User: The target is lysophospholipase L1 from Desulfopila.

Target sequence: MIASPSTPRTPAPLFLMLGDSLVAGYNWQQRIPQFTIKNCGVPGATTDELLSSMPKLKTYYSSARMIMVMIGTNDLVMEHYGFIEDLKKIIVFLTQNFAGTEVLVNSLLPMHLRHLGKDTIPRINTQIAEICRKTGSCYVDVYSRFVQSSGNLFQLDGVHITEEGYQLWARTILEHIAFMLEND

Starting minibinder: LEELLRRAGENEKAKKVYALAKEGRLDEALDEIVALLKDPSISPEEKKFLYELYFDLDLYKNANQ

Reply: Every structure and outcome here is a computed prediction, unconfirmed by experiment.

User: L59V changes the binder's helix 4. Is this variant a stronger or weaker binder than the start, which has no reliable placement on the target?

Reply: Weaker, by prediction. Its placement is also uncertain, so no contacts explain the drop.

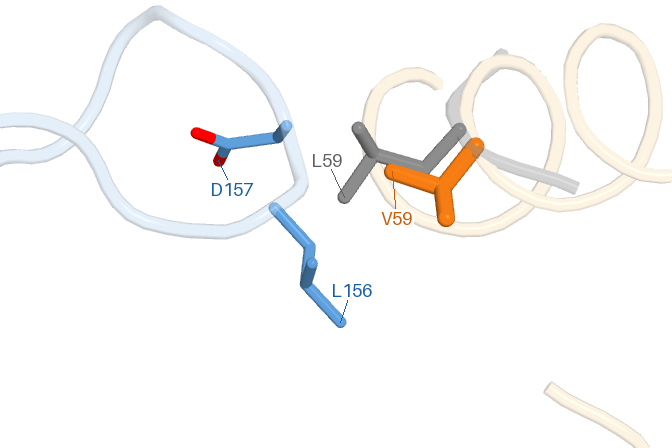
L59V near target Leu156 and Asp157 (blue), with the old side chain gray, the new one orange and the old binder overlaid on the new pose. Only one of the repeated predictions is pictured each time, with dashes for its possible hydrogen bonds; only those that persist from model to model count as bonds in the text.

User: Is L1Y+L59Y, which also changes the starting binder's N-terminus, an improvement or a regression?

Reply: A predicted regression, again without a dependable pose to interpret.

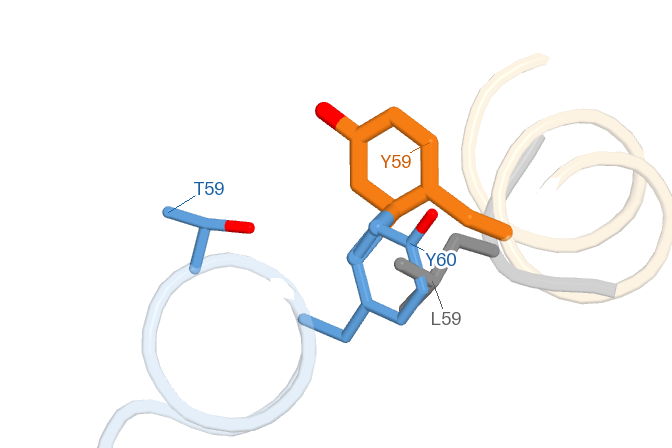
L59Y near target Thr59 and Tyr60, with the old binder overlaid.

User: Does L37K+L59F, in helices 3 and 4, improve affinity over the start?

Reply: Yes, predicted affinity rises greatly, making this the best design so far. A defined pose appears, with Phe59 against target Tyr60 and Tyr61, and Lys37 grazing the target's Val42–Gly44 loop and Glu49. Aromatic packing plausibly anchors the helix, though neither substitution is tested alone.

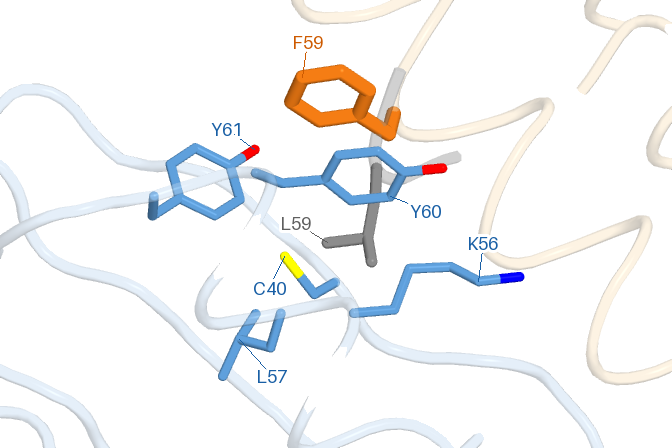
L59F among target Cys40, Lys56, Leu57, Tyr60 and Tyr61.

User: In that design's helix 4, Lys47 forms a salt bridge with target Glu49, while Asp56 pairs with target Lys56 and hydrogen-bonds to target Tyr60. Is K47I+D56E stronger or weaker?

Reply: Much weaker in the model. Glu56 keeps those partners, but Ile47 cannot form a salt bridge, and the pose shifts, separating binder Tyr51 from target Ser53. Either substitution could be responsible.

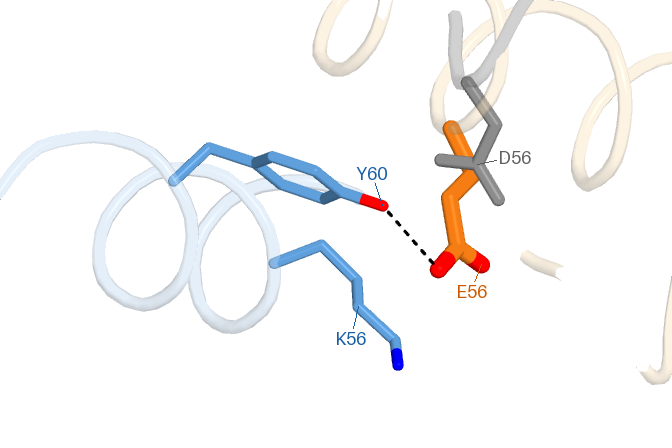
D56E beside target Lys56 and Tyr60.

User: Binder Tyr54 rests on target Val42 and Pro43. Is Y54A+D56K, which also reverses Asp56's charge, an improvement or a regression?

Reply: A large predicted regression, leaving no trustworthy pose. Alanine probably uncovers the loop's nonpolar surface, and the new lysine may repel target Lys56.

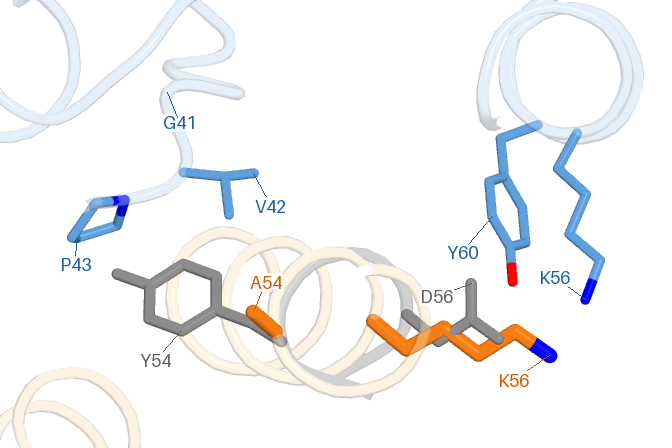
Y54A+D56K with target Val42, Pro43, Lys56 and Tyr60.

User: Binder Lys48 brushes target Glu49 and Ser52. Binder Tyr51 lies against target Val42, Ala45 and Glu49 and hydrogen-bonds to target Ser53. Does K48T+Y51F improve affinity?

Reply: No, predicted affinity drops. Phe51 preserves the packing but lacks the hydroxyl for that hydrogen bond, a likely cost, although Thr48 also loses touch with the target.

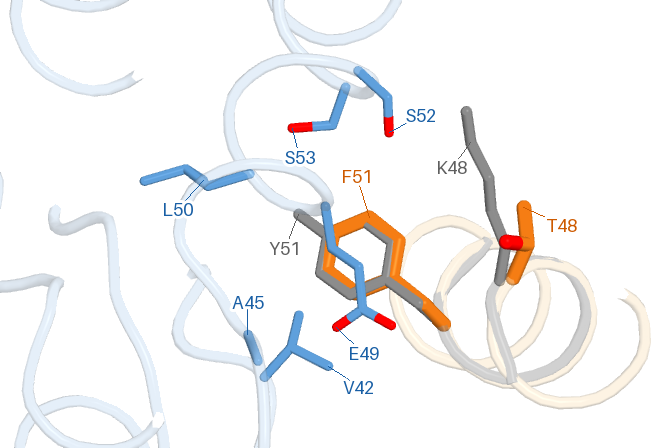
K48T+Y51F with target Val42, Ala45, Glu49, Ser52 and Ser53.

User: Is K47H+Y51W, replacing the partners of target Glu49 and Ser53, stronger or weaker?

Reply: Far weaker, as modelled. His47 makes no lasting contact, and Trp51 leaves target Ser53 to hydrogen-bond with target Glu49. That bond and added packing elsewhere apparently cannot replace the original polar pairings.

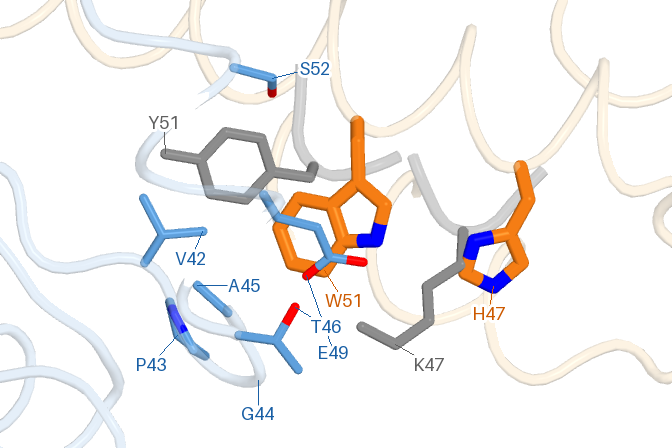
K47H+Y51W with target Val42, Gly44, Ala45 and Glu49.

User: Val34, in binder helix 3, touches target Pro43, and Phe59 meets the target's tyrosines. Is V34I+F59V an improvement or a regression?

Reply: A large computed regression. Ile34 keeps its contact, and Val59 reaches target Cys40 as well as the tyrosines, but binder Phe55 loses target Tyr60. A small, branched side chain may fit this aromatic patch poorly.

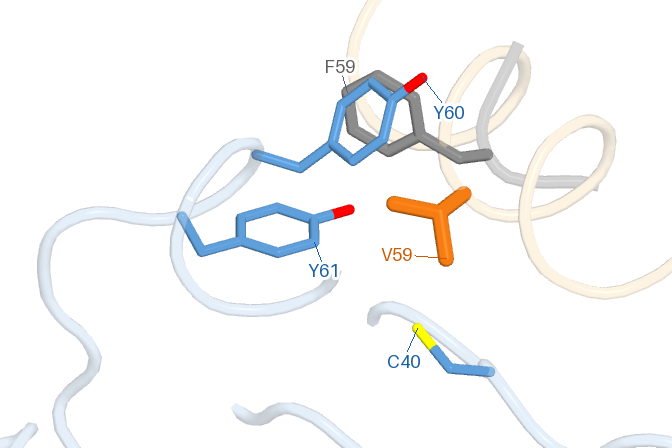
F59V with target Cys40, Tyr60 and Tyr61.

User: Binder Phe55 sits against target Ser53, Leu57 and Tyr60. Does changing it along with Val34, in V34T+F55M, improve affinity?

Reply: No, expected affinity falls. Thr34 still meets target Pro43, but Met55 loses target Ser53. Binder Lys47's salt bridge also disappears, while binder Glu52 gains one with target Lys56. The missing ring or the more polar threonine could be the cause.

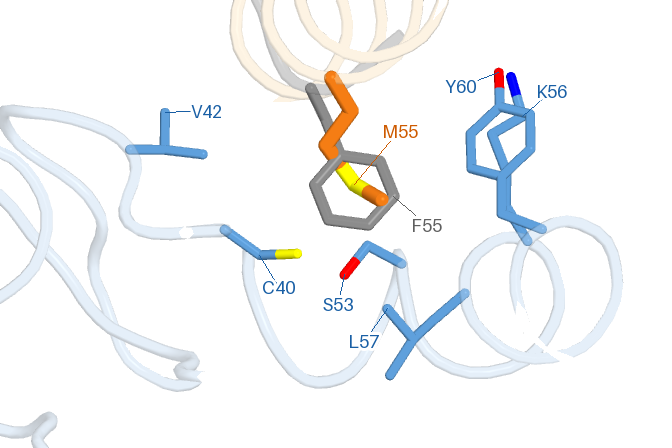
F55M among target Ser53, Lys56, Leu57 and Tyr60.

User: Binder Lys37 skims the target loop, and Phe59 meets the tyrosines. Is K37Y+F59I stronger or weaker?

Reply: Predicted to be much weaker. Tyr37 only grazes the loop, and Ile59 keeps target Tyr60 but loses Tyr61. This again suggests a ring suits position 59, without isolating it.

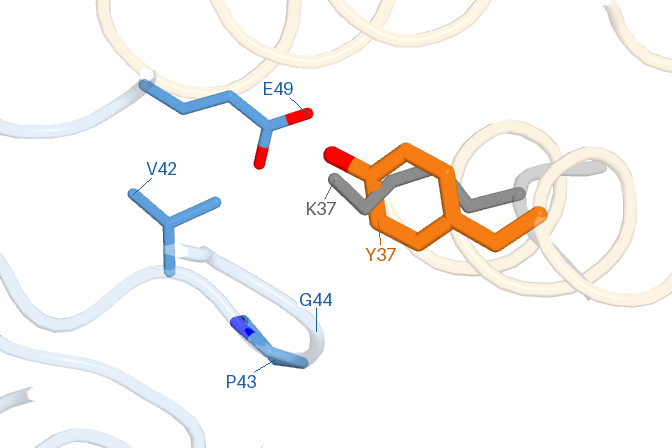
K37Y near target Val42, Pro43, Gly44 and Glu49.

User: Asp58, in binder helix 4, lightly contacts target Asn39 and Cys40. Is D58S an improvement or a regression?

Reply: A predicted improvement, and it becomes the best design so far. Ser58 merely brushes target Asn39, but binder Phe55 now reaches target Val42, and binder Asn62 settles against target Lys38 and hydrogen-bonds to the backbone of target Asn39. A smaller, neutral residue may let the helix sit better against this strand.

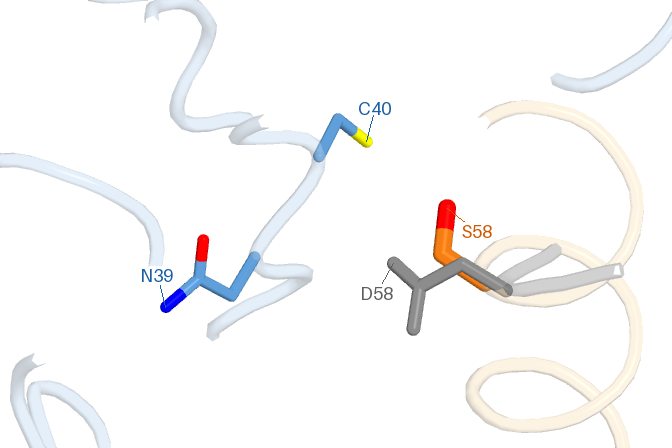
D58S beside target Asn39 and Cys40.

User: With Ser58 carried forward, Asp56 still engages target Lys56 and Tyr60. Does D56E alone improve affinity?

Reply: No, computed affinity drops sharply. Glu56 touches the same residues and keeps the hydrogen bond, but loses the salt bridge. The extra methylene probably misplaces the charge.

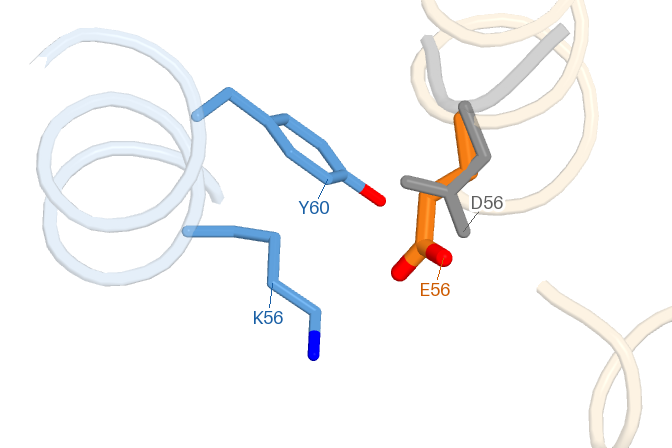
D56E with target Lys56 and Tyr60.

User: Binder Phe55 now spans target Val42, Ser53, Lys56, Leu57 and Tyr60, with binder Phe59 on the tyrosines. Is F55V+F59W stronger or weaker?

Reply: Neither; it is predicted to be about on par and is not kept. Val55 touches only target Ser53, while Trp59 spreads across target Ser53, Lys56, Leu57 and Tyr60 and hydrogen-bonds to the backbone of target Cys40. The larger ring, one helical turn away, seems to fill the vacated space.

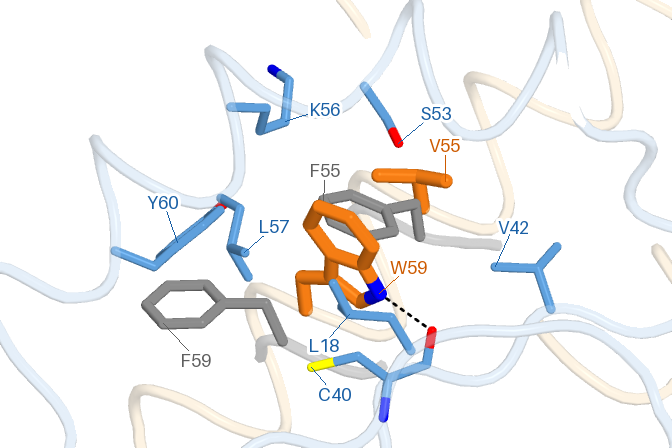
F55V+F59W among target Cys40, Ser53, Lys56, Leu57 and Tyr60.

User: Is F55M alone, replacing that broadly contacting phenylalanine, an improvement or a regression?

Reply: A large regression in predicted binding. Met55 retains only target Ser53. With no tryptophan to compensate, the patch is probably left poorly covered.

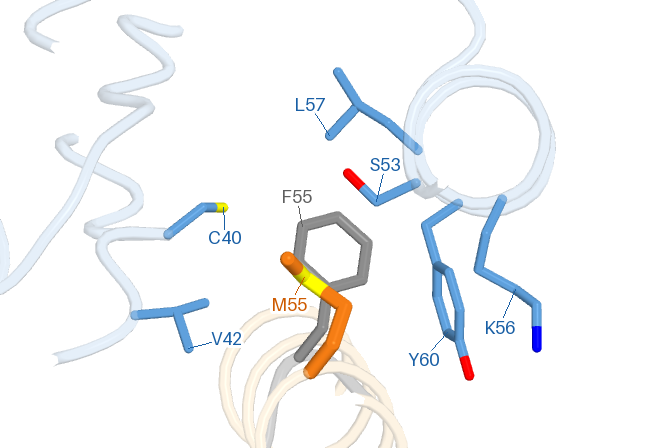
F55M with target Val42, Ser53, Lys56, Leu57 and Tyr60.

User: Does D56P, removing the acid paired with target Lys56, improve affinity?

Reply: No, modelled affinity falls steeply. Pro56 has no stable contact, and the binder docks differently. Besides lacking the charge, proline likely distorts helix 4.

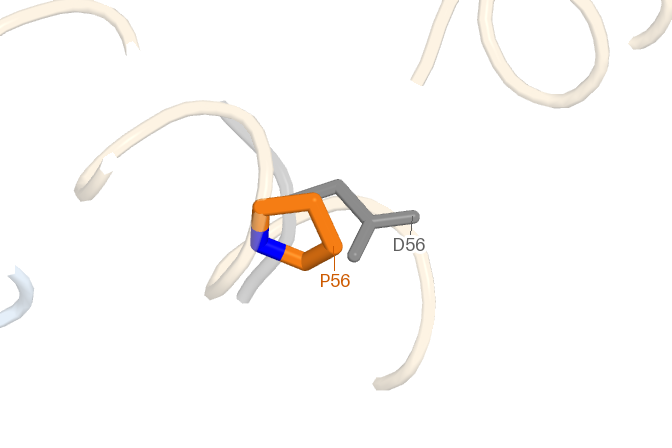
D56P with the old binder overlaid and no target residue near enough to draw.

User: Leu26, in binder helix 3, has no persistent target contact, and Ser58 brushes target Asn39. Is L26F+S58I stronger or weaker?

Reply: Neither; predicted binding is similar, so the best design so far stands. Phe26 stays off the interface, and Ile58 grazes target Asn39, Cys40 and Val42. In a shifted pose, binder Lys47 loses its salt bridge, Tyr51 trades target Ser53 for target Gly44, and binder Lys37 hydrogen-bonds to the backbone of target Pro43. Gains and losses may cancel.

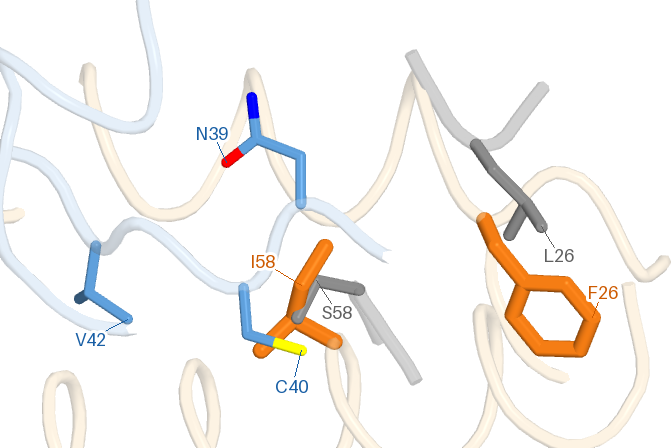
L26F+S58I with target Asn39, Cys40 and Val42.

User: Y51L+F59N removes the rings facing target Ser53 and the target's tyrosines. Is it an improvement or a regression?

Reply: A large regression, by prediction. The binder relocates, with Leu51 on target Gly44, Asn74 and Met78, and binder Asn59 on target Leu156 and Asp157. Those rings probably help hold it at the earlier site.

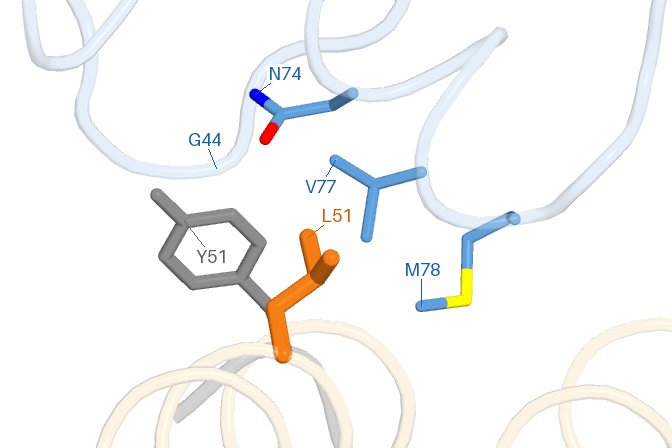
Y51L near target Gly44, Asn74, Val77 and Met78, with the old binder overlaid.

User: Does K47I+D56E improve affinity with Ser58 present, where the old residues still pair with target Glu49 and Lys56?

Reply: No, predicted affinity drops greatly. Neither new residue holds a contact, and the pose shifts, parting Val34 from target Pro43 and binder Tyr51 from target Ser53. The salt bridges may keep the helix aligned.

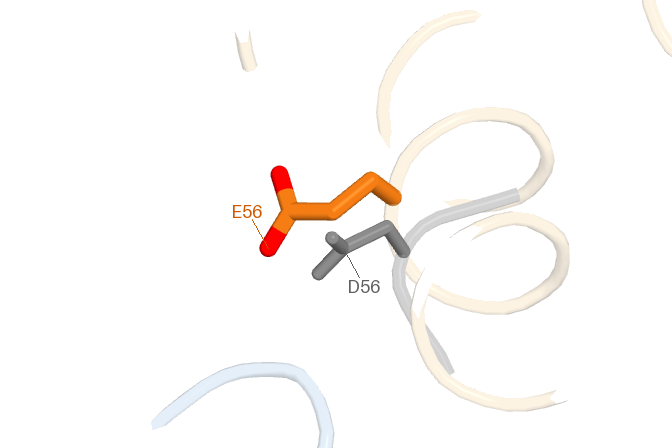
D56E with the old binder overlaid and no target residue within drawing range.

User: Which design is best overall?

Reply: The one carrying L37K+D58S+L59F, which has a confidently modelled interface and is predicted to bind far better than the start.

Final sequence: LEELLRRAGENEKAKKVYALAKEGRLDEALDEIVALKKDPSISPEEKKFLYELYFDLSFYKNANQ

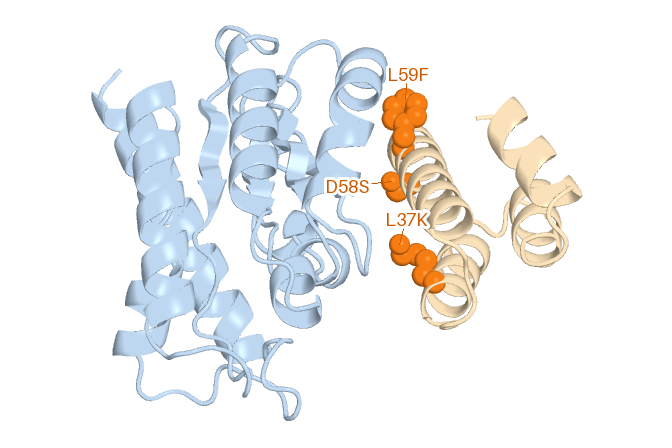
The final complex, with the target pale blue, the binder pale orange and side chains differing from the start as orange spheres.

User: What does this target want from a binder?

Reply: The predictions favor a helix with an aromatic face. On the binder, Tyr51 and Tyr54 cover the loop around target Val42, with Tyr51's hydroxyl reaching target Ser53. Binder Phe55 and Phe59 cover the patch around target Leu57, Tyr60 and Tyr61.

They also favor well-placed charges alongside: binder Lys47 for target Glu49, and the short binder Asp56 for target Lys56. At the edges, binder Val34 meets target Pro43, while a neutral Ser58 seems to help binder Asn62 engage the target's Lys38–Asn39 strand.

They disfavor glutamate, lysine or proline at binder position 56, and removing interface rings unless a neighbor compensates, as Trp59 appears to for Val55. The evidence is clearest at positions 55, 56 and 58, where substitutions are tested singly in a defined pose.